The starting design is a helical minibinder of 68 residues, and it has no reliably predicted way of sitting on its target, a ribosomal L7/L12-like protein from Nocardiopsaceae. Every structure and every effect on binding here is a computed estimate, not a measurement.

The target sequence: MVVAVAGLFDRLLGGSQGPTPLTEEAIDEARLLIAEDKPIQAIKAIREHTGMGLVEAKSVADAIAEGRPVPGAPVANLADRARELRDQDRIADAVRLVATETGMTEDEAARFIGSLD

The starting design: SREEYYRSLSMDELFREFGKARRAGDVEAAKIYLRFFRFYRRRETNPDNIGLYDLIIEAAEKFLRENQ

This is the structural model for those sequences.
């Protein structure tokens, strides 16, 4: 069940209305459409998933096409990358990866890695 | 506004900006980042990402306590 986010977003950001957050599914669909050279369809898909305006949806699609960080996107697959290094017994590399990607201290990054399944 | 800028950031960018704010002692920015971390935490369903948000929220709360 999807929880509407607009009201909470307004309280957090002083009353601005926000769109529904992007999901990985919506981003993946947009990415596939852009790879098929269908950027207008990607923009439409983003708008249908989120309700965001045309300018905002175009900004998201442009970021995907250019390989830039996507505004409002979920956290990347950092956990999977860190777990892979941990499973290879490369703990220091996993700590460094997390700290570099998040700006956490190494102690905080180690705690995150220790919490992973 | 500054808050509109922060709303446009990806979560990776938001994490990095919090790291910069903490190193600079920027309490006002850290309060804003904490609000965003809490907002995204409540919507996160992936257990790995939940753990990440919980740790960064704890770090932001600690930073704010120590810099009051």
């Amino acid at each position: 069940m999807v929880v509407a986010v607009a009201g909470l977003f307004d309280r957090l950001l002083g009353g601005s209305q926000g769109p529904t957050p992007l999901t990985e599914e919506a981003i993946d669909e947009a990415r596939l459409l852009i790879a098929e050279d269908k950027p207008i369809q990607a923009i439409k898909a983003i708008r249908e998933h989120t309700g965001m305006g045309l300018v905002e949806a175009k900004s998201v699609a442009d970021a995907i096409a250019e390989g830039r960080p996507v505004p409002g996107a979920p956290v990347a697959n950092l956990a999977d990358r860190a777990r892979e290094l941990r499973d290879q017994d490369r703990i220091a590399d996993a700590v460094r990866l997390v700290a570099t990607e998040t700006g956490m201290t190494e102690d905080e990054a180690a705690r995150f890695i220790g919490s992973l399944d | 506004s500054r808050e509109e800028y922060y709303r446009s950031l990806s979560m990776d960018e938001l994490f990095r900006e919090f790291g910069k704010a903490r190193r600079a002692g920027d309490v006002e920015a850290a309060k804003i980042y904490l609000r965003f971390f809490r907002f995204y935490r409540r919507r996160e369903t992936n257990p790995d990402n939940i753990g990440l948000y919980d740790l960064i929220i704890e770090a932001a709360e600690k930073f704010l306590r120590e810099n009051q």

Each swap is made in the binder and judged against the best design so far, which at first is the starting design.

Q: True or false: S10L is predicted to boost the binder's affinity for the target.

A: False; predicted affinity goes down. A small polar loop residue becomes a greasy one, but neither version settles into a dependable pose, so contacts cannot explain the decline.

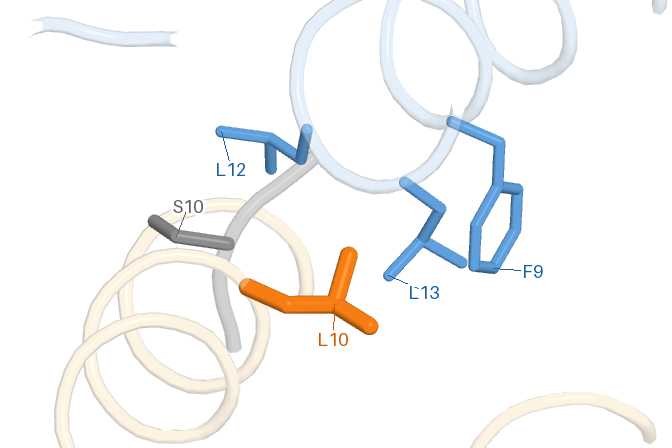
S10L near target F9, L12 and L13, with the old binder laid onto the new pose, the old side chain gray, the new one orange and target residues blue. Here and below, any dashes link polar atoms that lie close in one sampled model; some don't hold up in repeat predictions, and the text doesn't count them.

Q: Is the L52N variant predicted to bind less well than the best design so far?

A: Yes, less well. Asparagine offers less hydrophobic surface than leucine and suits a helix less. Either could matter here in helix 4, though the binder's placement remains uncertain.

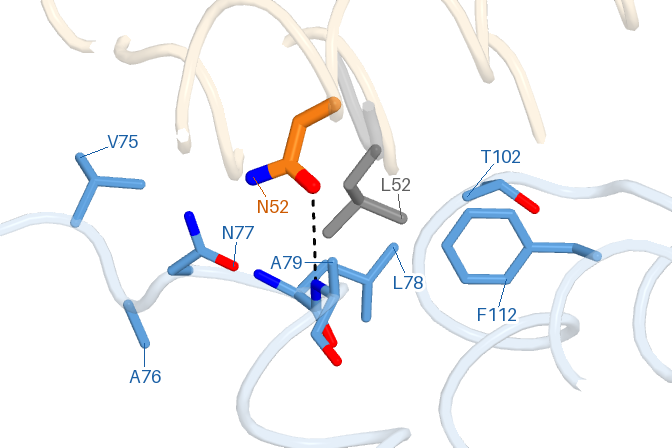
L52N with target residues including L78, A79, T102 and F112.

Q: Should I expect D48L to boost binding?

A: No, expect a decline. The swap trades a negative charge in helix 4 for a hydrophobic side chain of similar size. With no trustworthy pose before or after, no particular contact can be blamed.

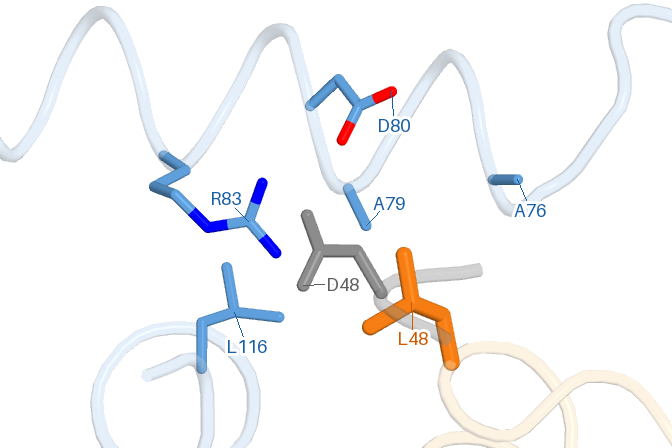
D48L with target A76, A79, D80, R83 and L116.

Q: Is D48Y expected to enhance or reduce affinity?

A: It is expected to reduce it. The pose is still unresolved, but an aromatic ring falls short just as leucine does, which suggests that aspartate supplies something both lack.

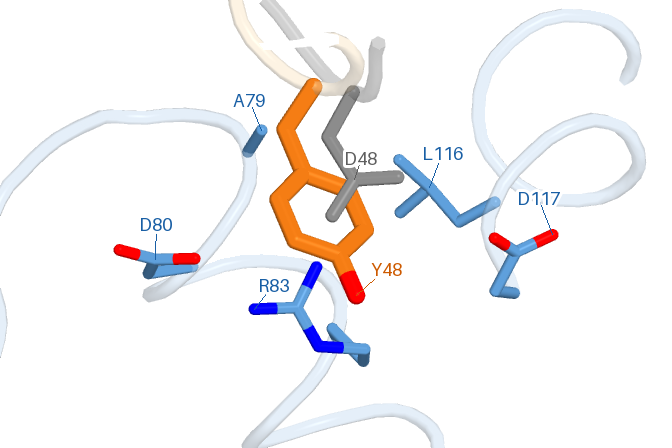
D48Y near target A79, D80, R83 and D117, with the old binder laid onto the new pose.

Q: True or false: D12L would raise the binder's predicted affinity.

A: True, predicted affinity rises sharply. The binder now takes a well-defined pose, with L12 in helix 2 resting against target V75, E101 and T102. Leucine probably suits the nonpolar V75, whereas aspartate would be costly to bury and repelled by E101. D12L is carried forward.

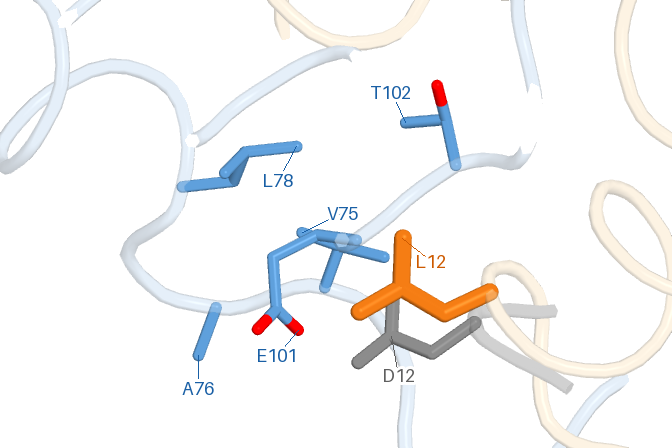
D12L with target V75, L78, E101 and T102.

Q: Is the L9P variant modelled to bind less well than the best design so far?

A: Yes, less well. The binder's loop residue L9 has no lasting contact with the target, while proline grazes target G72 and A73 in a shifted pose. Its rigid ring may constrain the loop at a cost that such light contact cannot repay.

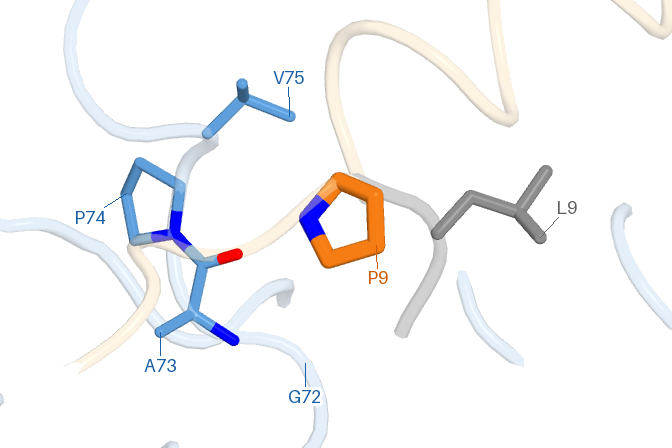
L9P beside target G72, A73, P74 and V75, with the old binder laid onto the new pose.

Q: Should I expect A59H to strengthen binding?

A: No, expect a steep decline. A59 in helix 4 only brushes target E108, and with histidine there the binder loses its defined pose. A likely reading is that the spot has too little room for a ring.

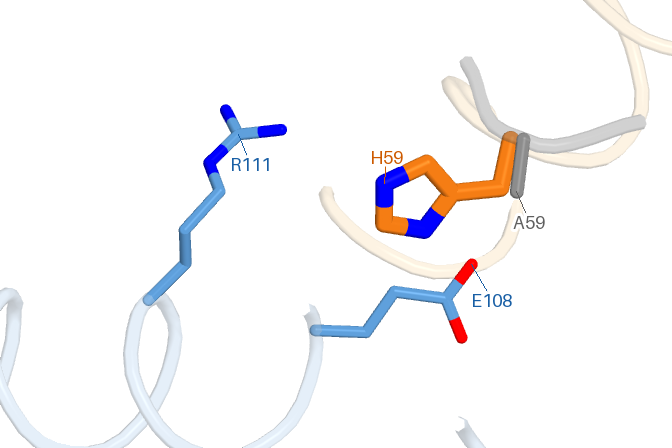
A59H with target E108 and R111.

Q: Is D48W expected to be affinity-enhancing or affinity-reducing?

A: Expected to be reducing. Binder D48 lies against target A79 and forms a salt bridge with R83, despite the like charge of nearby D80. Tryptophan shifts the pose and spreads over target A79, R83, L116 and D117. The broader packing apparently cannot replace the charge pair, which may also explain the leucine and tyrosine results.

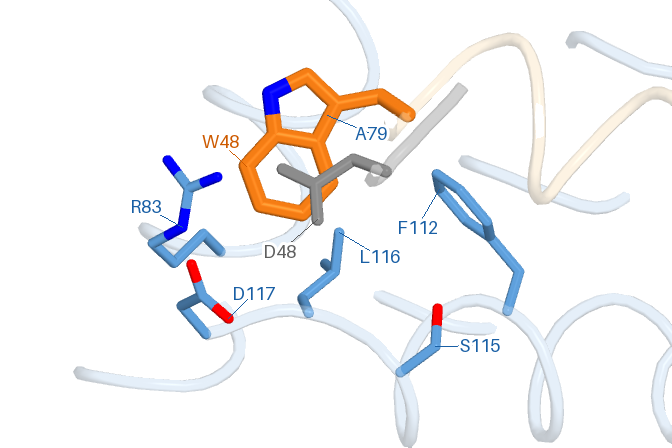
D48W with target A79, R83, L116 and D117.

Q: True or false: L52I is predicted to improve affinity.

A: False; predicted affinity falls a long way. Binder L52 nestles against target T102, M104 and F112, but isoleucine keeps only F112. The pose moves, and binder F15 loses target M104 too. Isoleucine is just as greasy but branches nearer the backbone, so, with asparagine also faring poorly, this position seems to need leucine's shape as well as its chemistry.

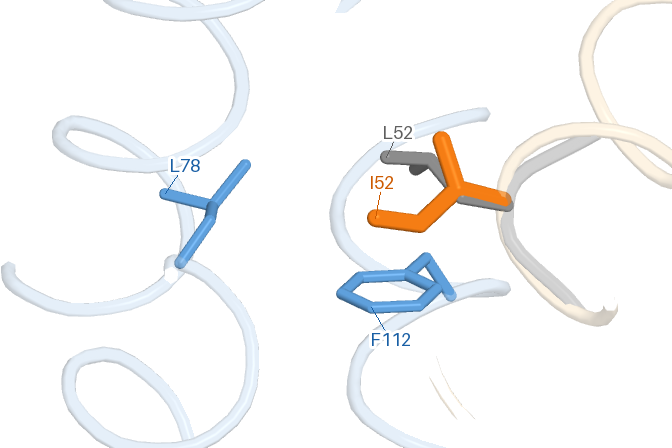
L52I near target L78 and F112, with the old binder laid onto the new pose.

Q: Is the R35G variant predicted to bind less well than the best design so far?

A: No, about as well. R35 in helix 3 only skims target V5, and glycine makes no regular contact. Although the pose shifts, the arginine seems to contribute little. The swap is not kept.

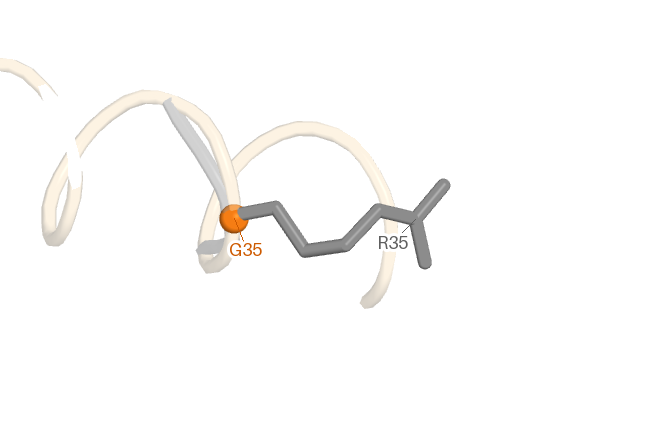
R35G with the old binder laid onto the new pose and no target residue close enough to draw.

Q: Should I expect R16E to boost binding?

A: No, expect a decline. R16 in helix 2 packs against target E101 and T102, forming a salt bridge with E101 and a hydrogen bond to its backbone. Glutamate retains only a backbone-to-backbone hydrogen bond with T102. As the pose shifts, binder L9 gains a backbone hydrogen bond with target G72, and binder F15 leaves target M104. Reversing the charge opposite E101 is the likeliest cost.

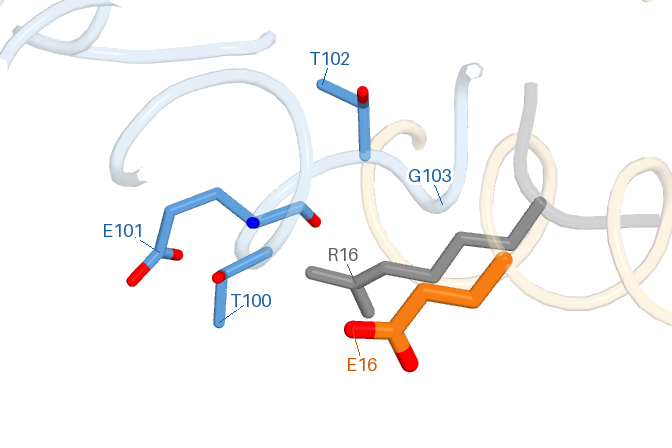
R16E with target T100, E101, T102 and G103.

Q: Is M11K expected to enhance or reduce affinity?

A: It is expected to do neither. M11 in helix 2 leans on target V75; lysine instead lies along G72 and A73, with hydrogen bonds to the backbone of both. The shifted pose again pairs binder L9 with target G72 and parts binder F15 from target M104. Gains and losses may cancel, and methionine stays.

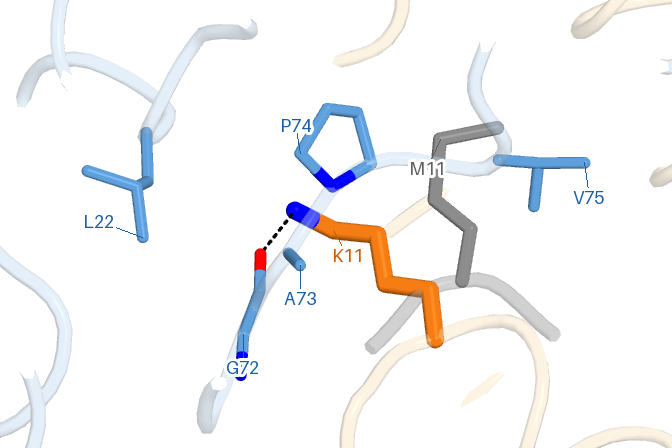
M11K with target G72, A73, P74 and V75.

Q: True or false: E58A would boost the computed affinity.

A: False; computed affinity stays about level. Helix 4 loses its salt bridge to target R111 and the pose adjusts. Binder L9 gains a backbone hydrogen bond with target G72, binder M11 reaches target A73, and binder F15 trades target M104 for V75. Either the bridge is worth little or these contacts compensate. E58 stays.

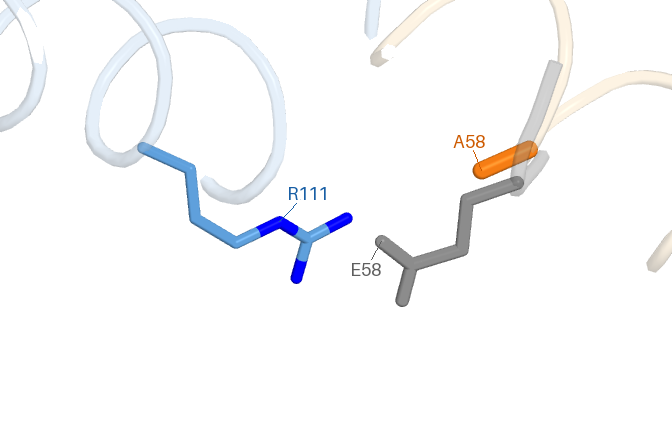
E58A with target R111.

Q: Is the R22V variant predicted to bind less well than the best design so far?

A: Yes, far less well. R22 in helix 2 forms a salt bridge with target E108, and with valine the binder has no dependable placement. That charge pair probably anchors the helix, although valine's poorer fit in helices could add to the loss.

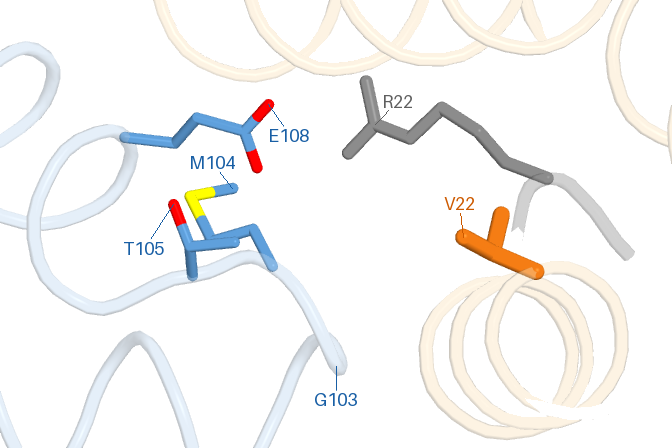
R22V with target G103, M104, T105 and E108.

Q: Should I expect I56Q to strengthen binding?

A: Yes, a boost is predicted. I56 in helix 4 presses on target M104, whereas glutamine only grazes T102 and M104. The pose shifts, and binder F15 and L52 also let go of M104. These thinner contacts do not explain the gain, though a flexible polar side chain may let the helices settle more comfortably. I56Q is carried forward with D12L.

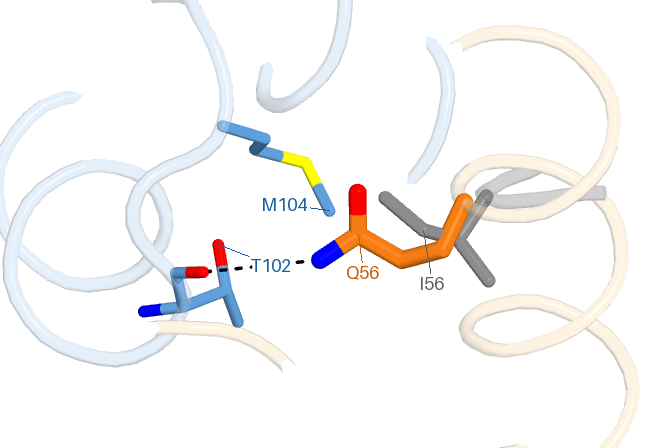
I56Q with target T102 and M104.

Q: Is D48T expected to be affinity-enhancing or affinity-reducing?

A: Expected to be reducing. Threonine meets target F112 in a shifted pose, giving up aspartate's contact with A79 and its salt bridge to R83. Uncharged replacements both small and large fare worse here, which points to the negative charge as the useful feature.

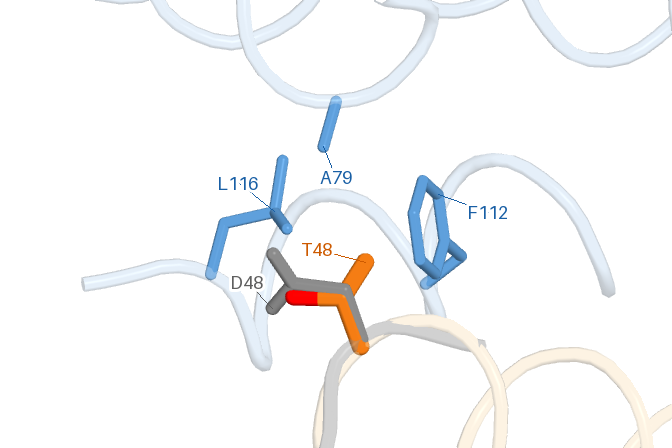
D48T near target A79, F112 and L116, with the old binder laid onto the new pose.

Q: True or false: L55K is predicted to raise affinity.

A: False; predicted affinity drops steeply. L55 in helix 4 sits against target R111 and F112, and the lysine variant finds no reliable pose. Lysine presumably spoils the hydrophobic contact with F112 while bringing a positive charge up to R111.

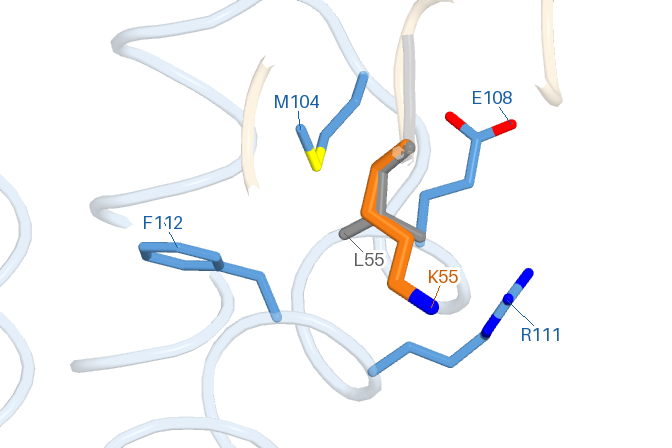
L55K near target M104, E108, R111 and F112, with the variant laid onto the earlier design's pose.

Q: Is the G51L variant modelled to bind less well than the best design so far?

A: No, it is predicted to bind better. G51 in helix 4 hardly reaches target F112, while leucine, in an adjusted pose, packs against both F112 and S115. It probably fills space that glycine leaves empty, and may also steady the helix. G51L is carried forward.

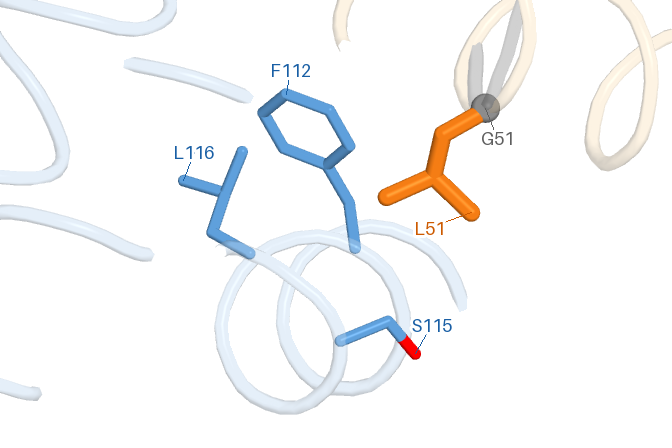
G51L near target F112, S115 and L116, with the old binder laid onto the new pose.

The best design overall is D12L+G51L+I56Q. It ranks far above the starting design, and its interface is predicted with confidence.

Its sequence: SREEYYRSLSMLELFREFGKARRAGDVEAAKIYLRFFRFYRRRETNPDNILLYDLQIEAAEKFLRENQ

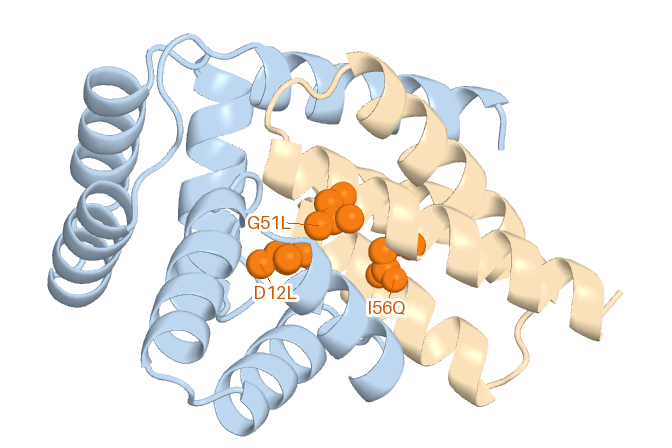
The whole final complex, with the target pale blue, the binder pale orange and the side chains that differ from the start as orange spheres.

For this target, the predictions favor two helices that combine hydrophobic packing with well-placed charges. On binder helix 2, L12 covers target V75 and F15 meets target T102. On helix 4, binder L51, L52 and L55 gather around target F112. Among the charges, the predictions favor arginine at binder positions 16 and 22, facing target E101 and E108, and aspartate at 48, facing target R83. The bridge from binder E58 to target R111 appears dispensable, and positions 11 and 35 tolerate the swaps tried.

The predictions also favor glutamine over isoleucine at binder position 56 and a small side chain at 59. They argue against aspartate at 12, lysine at 55, proline at 9, even a close substitute for leucine at 52, and giving up the charge pairs at 16, 22 or 48.